Student: The target is a hemerythrin-like domain-containing protein from Endozoicomonas montiporae: MDNALYIVWDEDEATGIPVIDEQYRSMVSMINTLYYFIGQDRGDEFLKPVMKMVEQFALLHFATQEEMMLQTGYEQLDEHRKMHQTLLENARQILYEQATPEGAIRALRFLSQWWRKHMNGEDKKFVEHCRKHGEFINAWNAV

The starting minibinder is: EKVSLKDFLRSLKGAVRYFIKYVRKIIDRDKDNSGSGGIKIIKFIAFLMALLDLLMHMLDYADDLSPSERRFVEKLIDFVEDAIRRHQRRLKRQ

In silico complex, binder last:
């Protein structure tokens, strides 16, 4: 199995915003769960439980992140919503289809690519925005 | 195979703990915005039930759990079940 599909969380990737960093660690853990079971030749057995967890996490996490973007007037909110919708739509499609070992690998590739795009593109802009609104975001983290 | 099962389970437990704290704070913040706290509780319970299903799959299908790994998964299941019960009670009070 391709080791590039395993996501290494690195402190250089941390935003310094605790609520965002904890949610990032959660996403990495969920993606790497599928990687782990594929490596055990059990990808088809665990594909749907993992994807259900991803779907439910996404519904909660993205609602939180989008609320922060709305409350601070983040201009790229619509672009972020599109990326979040793509994850949810693909997760639901995977949950609908028959689970196969090949399907599990395709799902892992999708999640890894989605994570890279989310992390390296859209969230860098949001991190800069959050730094301009530091007192408001810190109050969010304290909640 | 750079991630051991034990390290993965610890990371997942950390994520669950974070979301429990987060949902609790959201509910407290949204007291004055009636209705929206109940929807967030429902979504959080759905996540916890999906996580519980995954943990139970691990016990049923993973042949290679050591006794300590099995005990850790069982403790995490208990933790998640307790969280589900607590948040179901909060939903009833909404």
């Amino acid at each position: 199995m391709d080791n590039a599909l395993y996501i290494v969380w690195d402190e250089d990737e941390a935003t310094g915003i605790p609520v965002i960093d904890e949610q990032y660690r959660s996403m990495v853990s969920m993606i790497n769960t599928l990687y782990y079971f594929i490596g055990q030749d059990r990808g088809d057995e665990f594909l749907k439980p993992v994807m259900k967890m991803v779907e439910q996490f996404a519904l909660l996490h993205f609602a939180t992140q989008e609320e922060m973007m709305l409350q601070t007037g983040y201009e790229q909110l619509d672009e972020h919503r599109k990326m979040h919708q793509t994850l949810l739509e693909n997760a639901r499609q995977i949950l609908y289809e028959q689970a196969t070992p090949e399907g599990a690998i395709r799902a892992l590739r999708f999640l890894s690519q989605w994570w890279r795009k989310h992390m390296n593109g859209e969230d860098k802009k949001f991190v800069e925005h959050c730094r301009k609104h530091g007192e408001f975001i810190n109050a969010w983290n304290a909640v | 195979e750079k991630v051991s099962l034990k390290d993965f389970l610890r990371s997942l437990k950390g994520a669950v703990r974070y979301f429990i704290k987060y949902v609790r704070k959201i509910i407290d913040r949204d007291k004055d915005n009636s209705g929206s706290g109940g929807i967030k509780i429902i979504k959080f319970i759905a996540f916890l039930m999906a996580l519980l299903d995954l943990l139970m799959h691990m016990l049923d299908y993973a042949d290679d759990l050591s006794p300590s790994e099995r005990r850790f998964v069982e403790k995490l299941i208990d933790f998640v079940e307790d969280a589900i019960r607590r948040h179901q009670r909060r939903l009833k009070r909404q």

Where do they meet?

Tutor: The binder's first helix lies along target residues including T33, S26 and W140, and its second along F57, M53 and F46. All structures and binding effects here are computed, and would need experiments to confirm them.

Student: Round 1 mutates the binder with L54Q/Y61L. What happens?

Tutor: L54 rests on target F46, P49 and M53, while Y61 touches F46 and makes a backbone hydrogen bond to R42. The pair is predicted to be severely damaging. No reliable pose emerges. Polar glutamine probably suits that greasy patch poorly, but either mutation could be responsible.

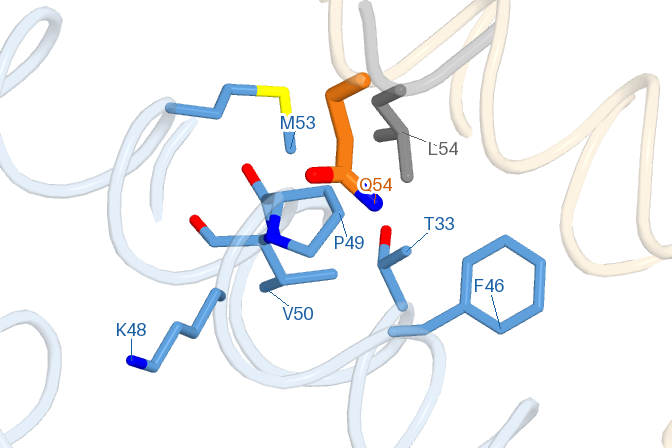
L54Q laid onto the earlier pose near target F46, P49 and M53, with the old side chain gray, the new one orange and target residues blue. Only one of the repeated predictions is pictured each time, with dashes for its possible hydrogen bonds; the description keeps to bonds found in a majority of the models.

Student: What about K25F in round 2?

Tutor: K25 lies against target A142 and V143, hydrogen bonding to their backbone. The mutation is predicted to be advantageous and joins the running best. F25 meets target W140 and V143, suggesting that aromatic packing outweighs the lost bonds.

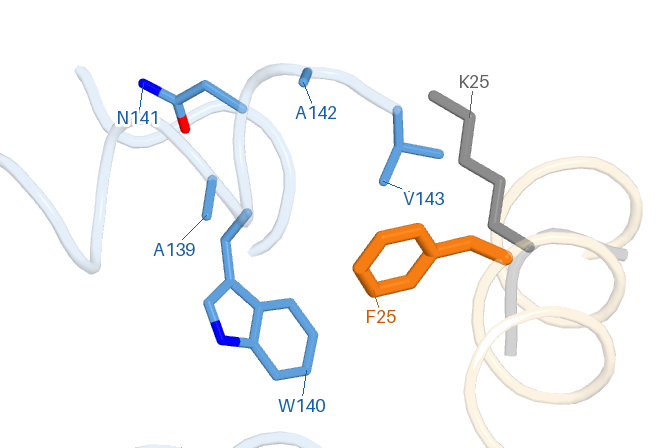
K25F beside target W140, A142 and V143.

Student: And F47L/A62E in round 3?

Tutor: F47 sits against target Q56 and F57, and loop residue A62 grazes R42. This combination is predicted to be very damaging and is dropped. L47 reaches target Q56, F57 and L60, while E62 finds no lasting partner. Losing the ring may matter, but the contacts don't explain the result.

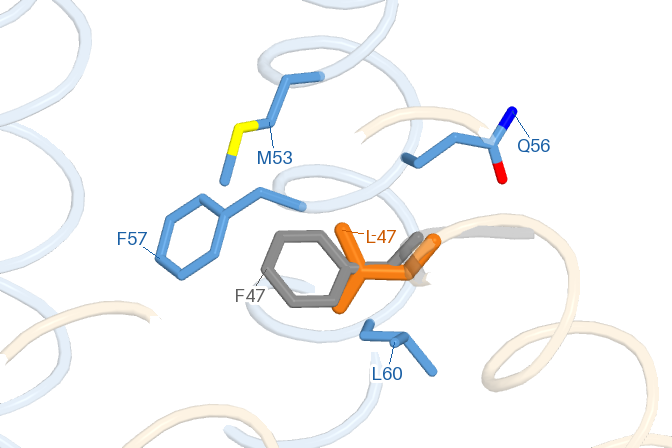
F47L among target Q56, F57 and L60.

Student: How does round 4, K40L, fare?

Tutor: K40, in the second helix, only brushes target E67 in the running best. Leucine is predicted to be strongly advantageous and is kept. It packs against target A63, and binder K43 gains L60 and A63, so a nonpolar side chain may help seat this end of the helix.

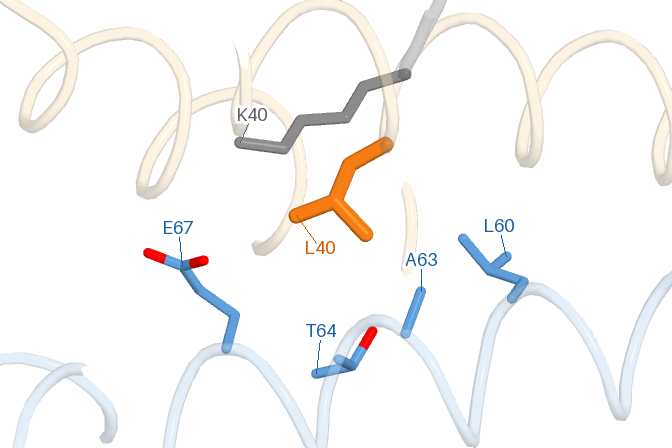
K40L near target L60, A63 and E67.

Student: What does F8L/H57F do in round 5?

Tutor: F8 touches target T33, while H57 contacts F46 and P49 and hydrogen bonds to the E45 backbone. Together the mutations are predicted to be advantageous, and both carry forward. L8 spans target T33 and Y36, and F57 covers E45, F46 and P49. Better nonpolar fit is plausible, though neither earns the credit alone.

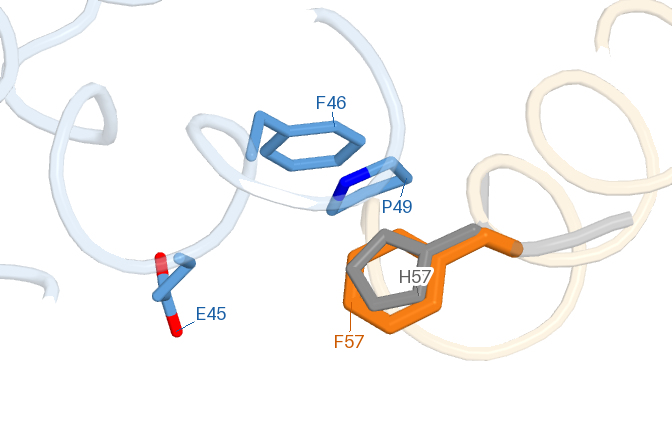
H57F against target E45, F46 and P49.

Student: And V3Y in round 6?

Tutor: V3, in the opening loop, leans on target Y6. Tyrosine is predicted to be tolerated, leaving the running best unchanged. It also reaches target N32, but extra contact on a loop may be worth little.

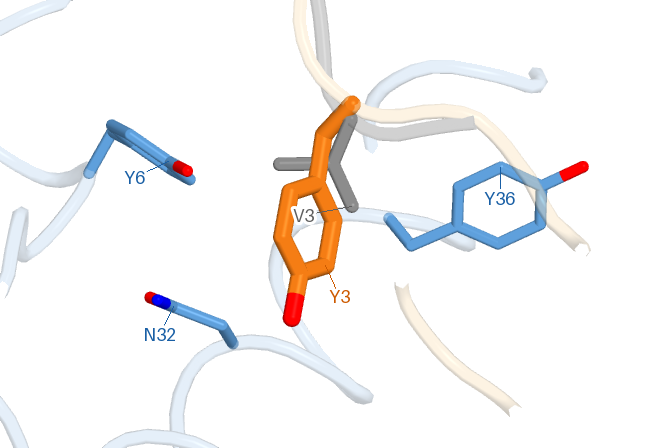
V3Y beside target Y6 and N32.

Student: Round 7 brings A15M/Y22L. What follows?

Tutor: In the first helix, A15 meets target S26, and Y22 meets V19, T64, M68 and W140. The pair is predicted to be neutral and is not kept. M15 adds target M30 and F57, while L22 retains only T64 and W140, so gains and losses may cancel.

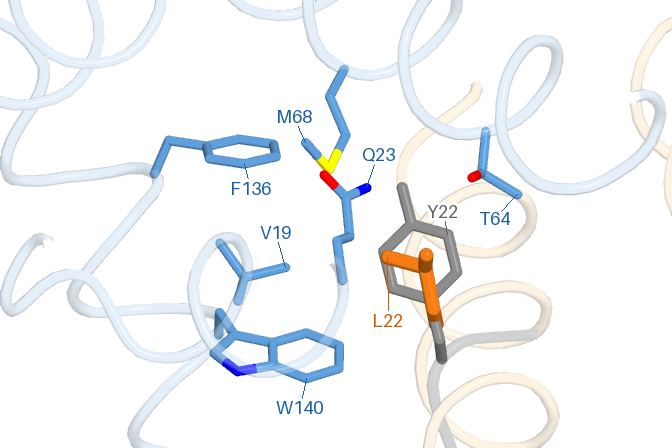
Y22L among target V19, T64, M68 and W140.

Student: What of A62Q in round 8?

Tutor: A62 skims target R42 and F46. Glutamine is predicted to be tolerated, without displacing the running best. It settles against R42, perhaps too peripheral a contact to help.

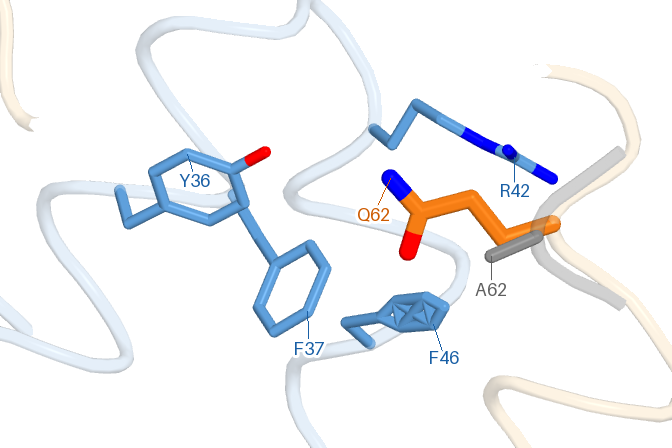
A62Q near target R42 and F46.

Student: And K21Q in round 9?

Tutor: K21, in the first helix, lies across target W140 and V143. The prediction is essentially unchanged, so lysine stays. Q21 hardly reaches V143, suggesting that lysine's packing is dispensable.

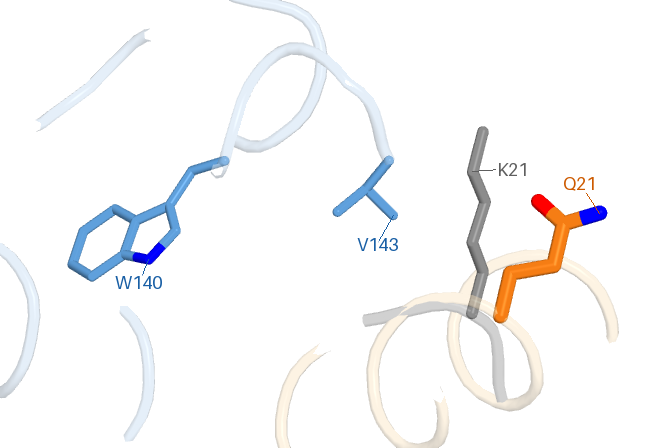
K21Q beside target W140 and V143.

Student: How about A62I in round 10?

Tutor: Again alanine has only glancing contact with target R42 and F46. Isoleucine is predicted to be tolerated but is not adopted. It reaches target F37 and F46, yet more nonpolar contact at this edge apparently adds little.

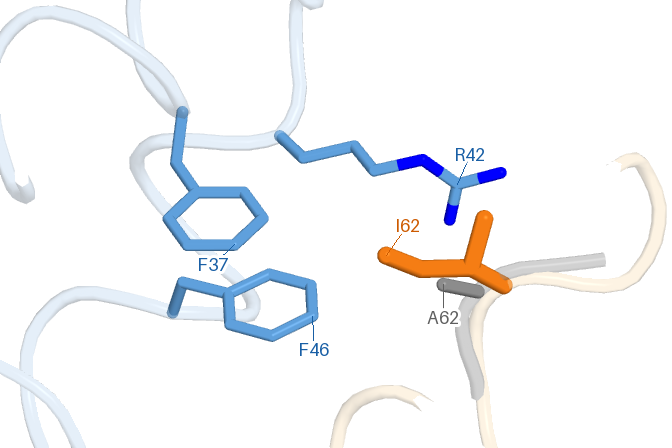
A62I near target F37, R42 and F46.

Student: What happens with Y18F in round 11?

Tutor: Y18 touches target E22, Q23 and W140, hydrogen bonding to Q23 and the V19 backbone. Removing its hydroxyl is predicted to be neutral, and tyrosine remains. F18 packs against target V19, E22 and Q23, so those bonds seem optional.

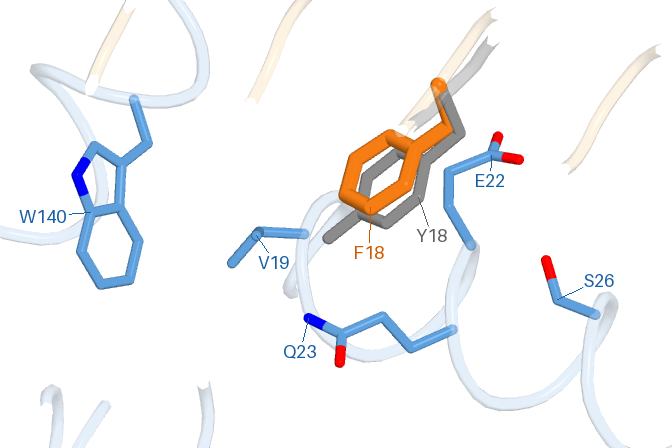
Y18F among target V19, E22 and Q23.

Student: And round 12, A46L?

Tutor: A46, in the second helix, scarcely meets target Q56. Leucine is predicted to be tolerated, with no gain to carry forward. It too only grazes Q56, so its bulk probably goes unused.

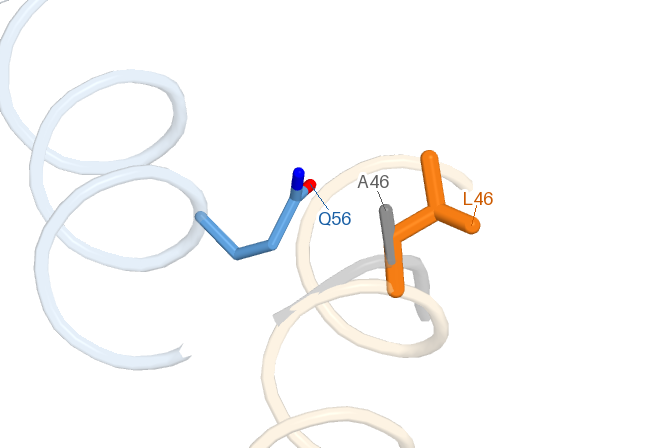
A46L near target Q56.

Student: What does A62D bring in round 13?

Tutor: A62 sits at the fringe of target R42 and F46. Aspartate is predicted to be neutral and is left out. It forms a salt bridge with R42, whose benefit may be offset by the cost of shedding water.

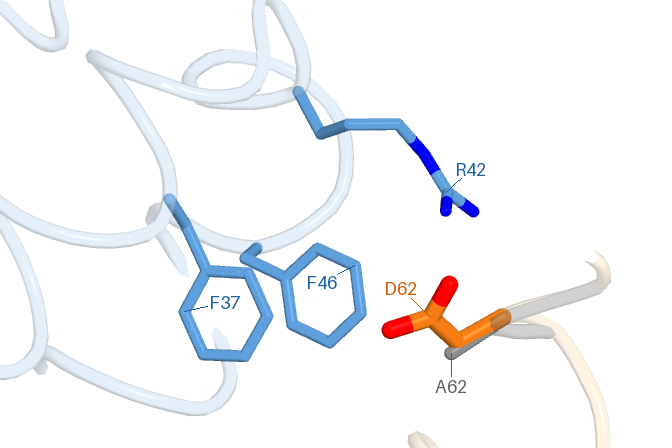
A62D near target F37, R42 and F46.

Student: And S11T/Y22V in round 14?

Tutor: S11 hydrogen bonds to target S29, and Y22 contacts V19, T64, M68 and W140. The pair is predicted to be tolerated, and the running best stands. T11 merely brushes target S29, while V22 meets V19, Q23 and W140. Binder I26 gains contacts with target E67, M68 and Q71, which may compensate.

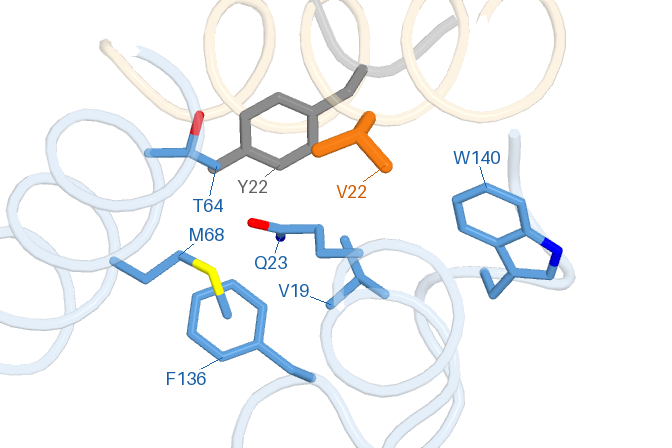
Y22V among target V19, Q23 and W140.

Student: How does K21F do in round 15?

Tutor: K21 rests on target W140 and V143. Phenylalanine is predicted to be damaging and is discarded. It keeps only V143, while binder L8 loses target T33 and Y18 loses Q23. Since glutamine also gives up W140 without penalty, the likelier cause is a bulky ring shifting the helix.

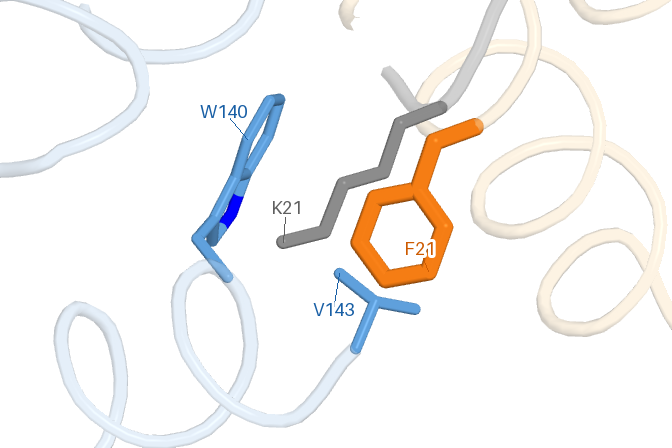
K21F beside target W140 and V143.

Student: What about Y18D/G38S in round 16?

Tutor: Y18 engages target V19, E22, Q23 and W140, whereas G38 has no stable contact. The pair is predicted to be tolerated but is not retained. S38 also lacks a partner, and D18 sits against the like-charged target E22. A new hydrogen bond from binder Y22 to E22 may offset the repulsion.

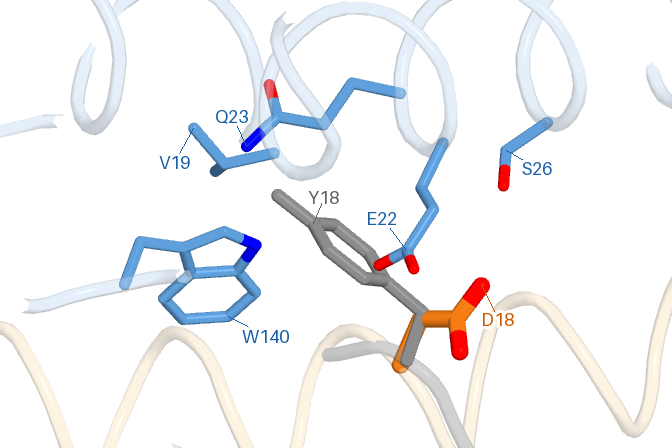
Y18D near target V19, E22 and Q23.

Student: Which design is best overall?

Tutor: The one carrying F8L/K25F/K40L/H57F, a set predicted to be strongly advantageous over the start: EKVSLKDLLRSLKGAVRYFIKYVRFIIDRDKDNSGSGGILIIKFIAFLMALLDLLMFMLDYADDLSPSERRFVEKLIDFVEDAIRRHQRRLKRQ

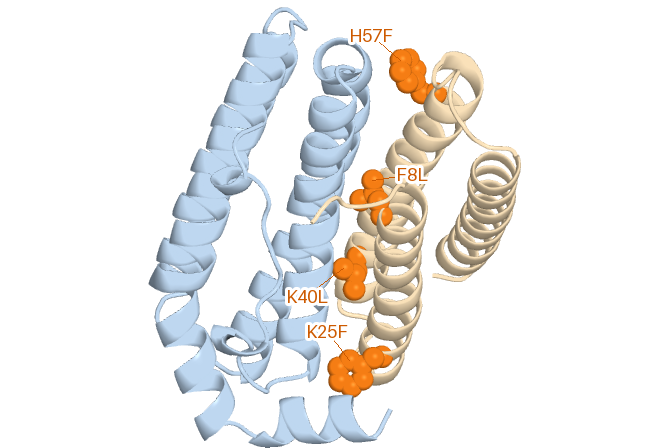
The final complex, with the target pale blue, the binder pale orange and the mutated side chains as orange spheres.

Student: So what does this target want from a binder?

Tutor: The predictions favor nonpolar packing along both helices. Binder F19, F47, L51 and L54 cover the target surface around M53, F57 and L60. Around that core, they favor an aromatic at 25 against target W140, leucine at 40, although its contact with target A63 comes and goes, and L8 together with F57.

Binder positions 3, 18, 22 and 46 accept other side chains without gain, as does 62 when changed alone, even with a new salt bridge. The predictions argue against phenylalanine at 21 and against L54Q/Y61L and F47L/A62E, so keeping F47, L54 and Y61 is the cautious choice.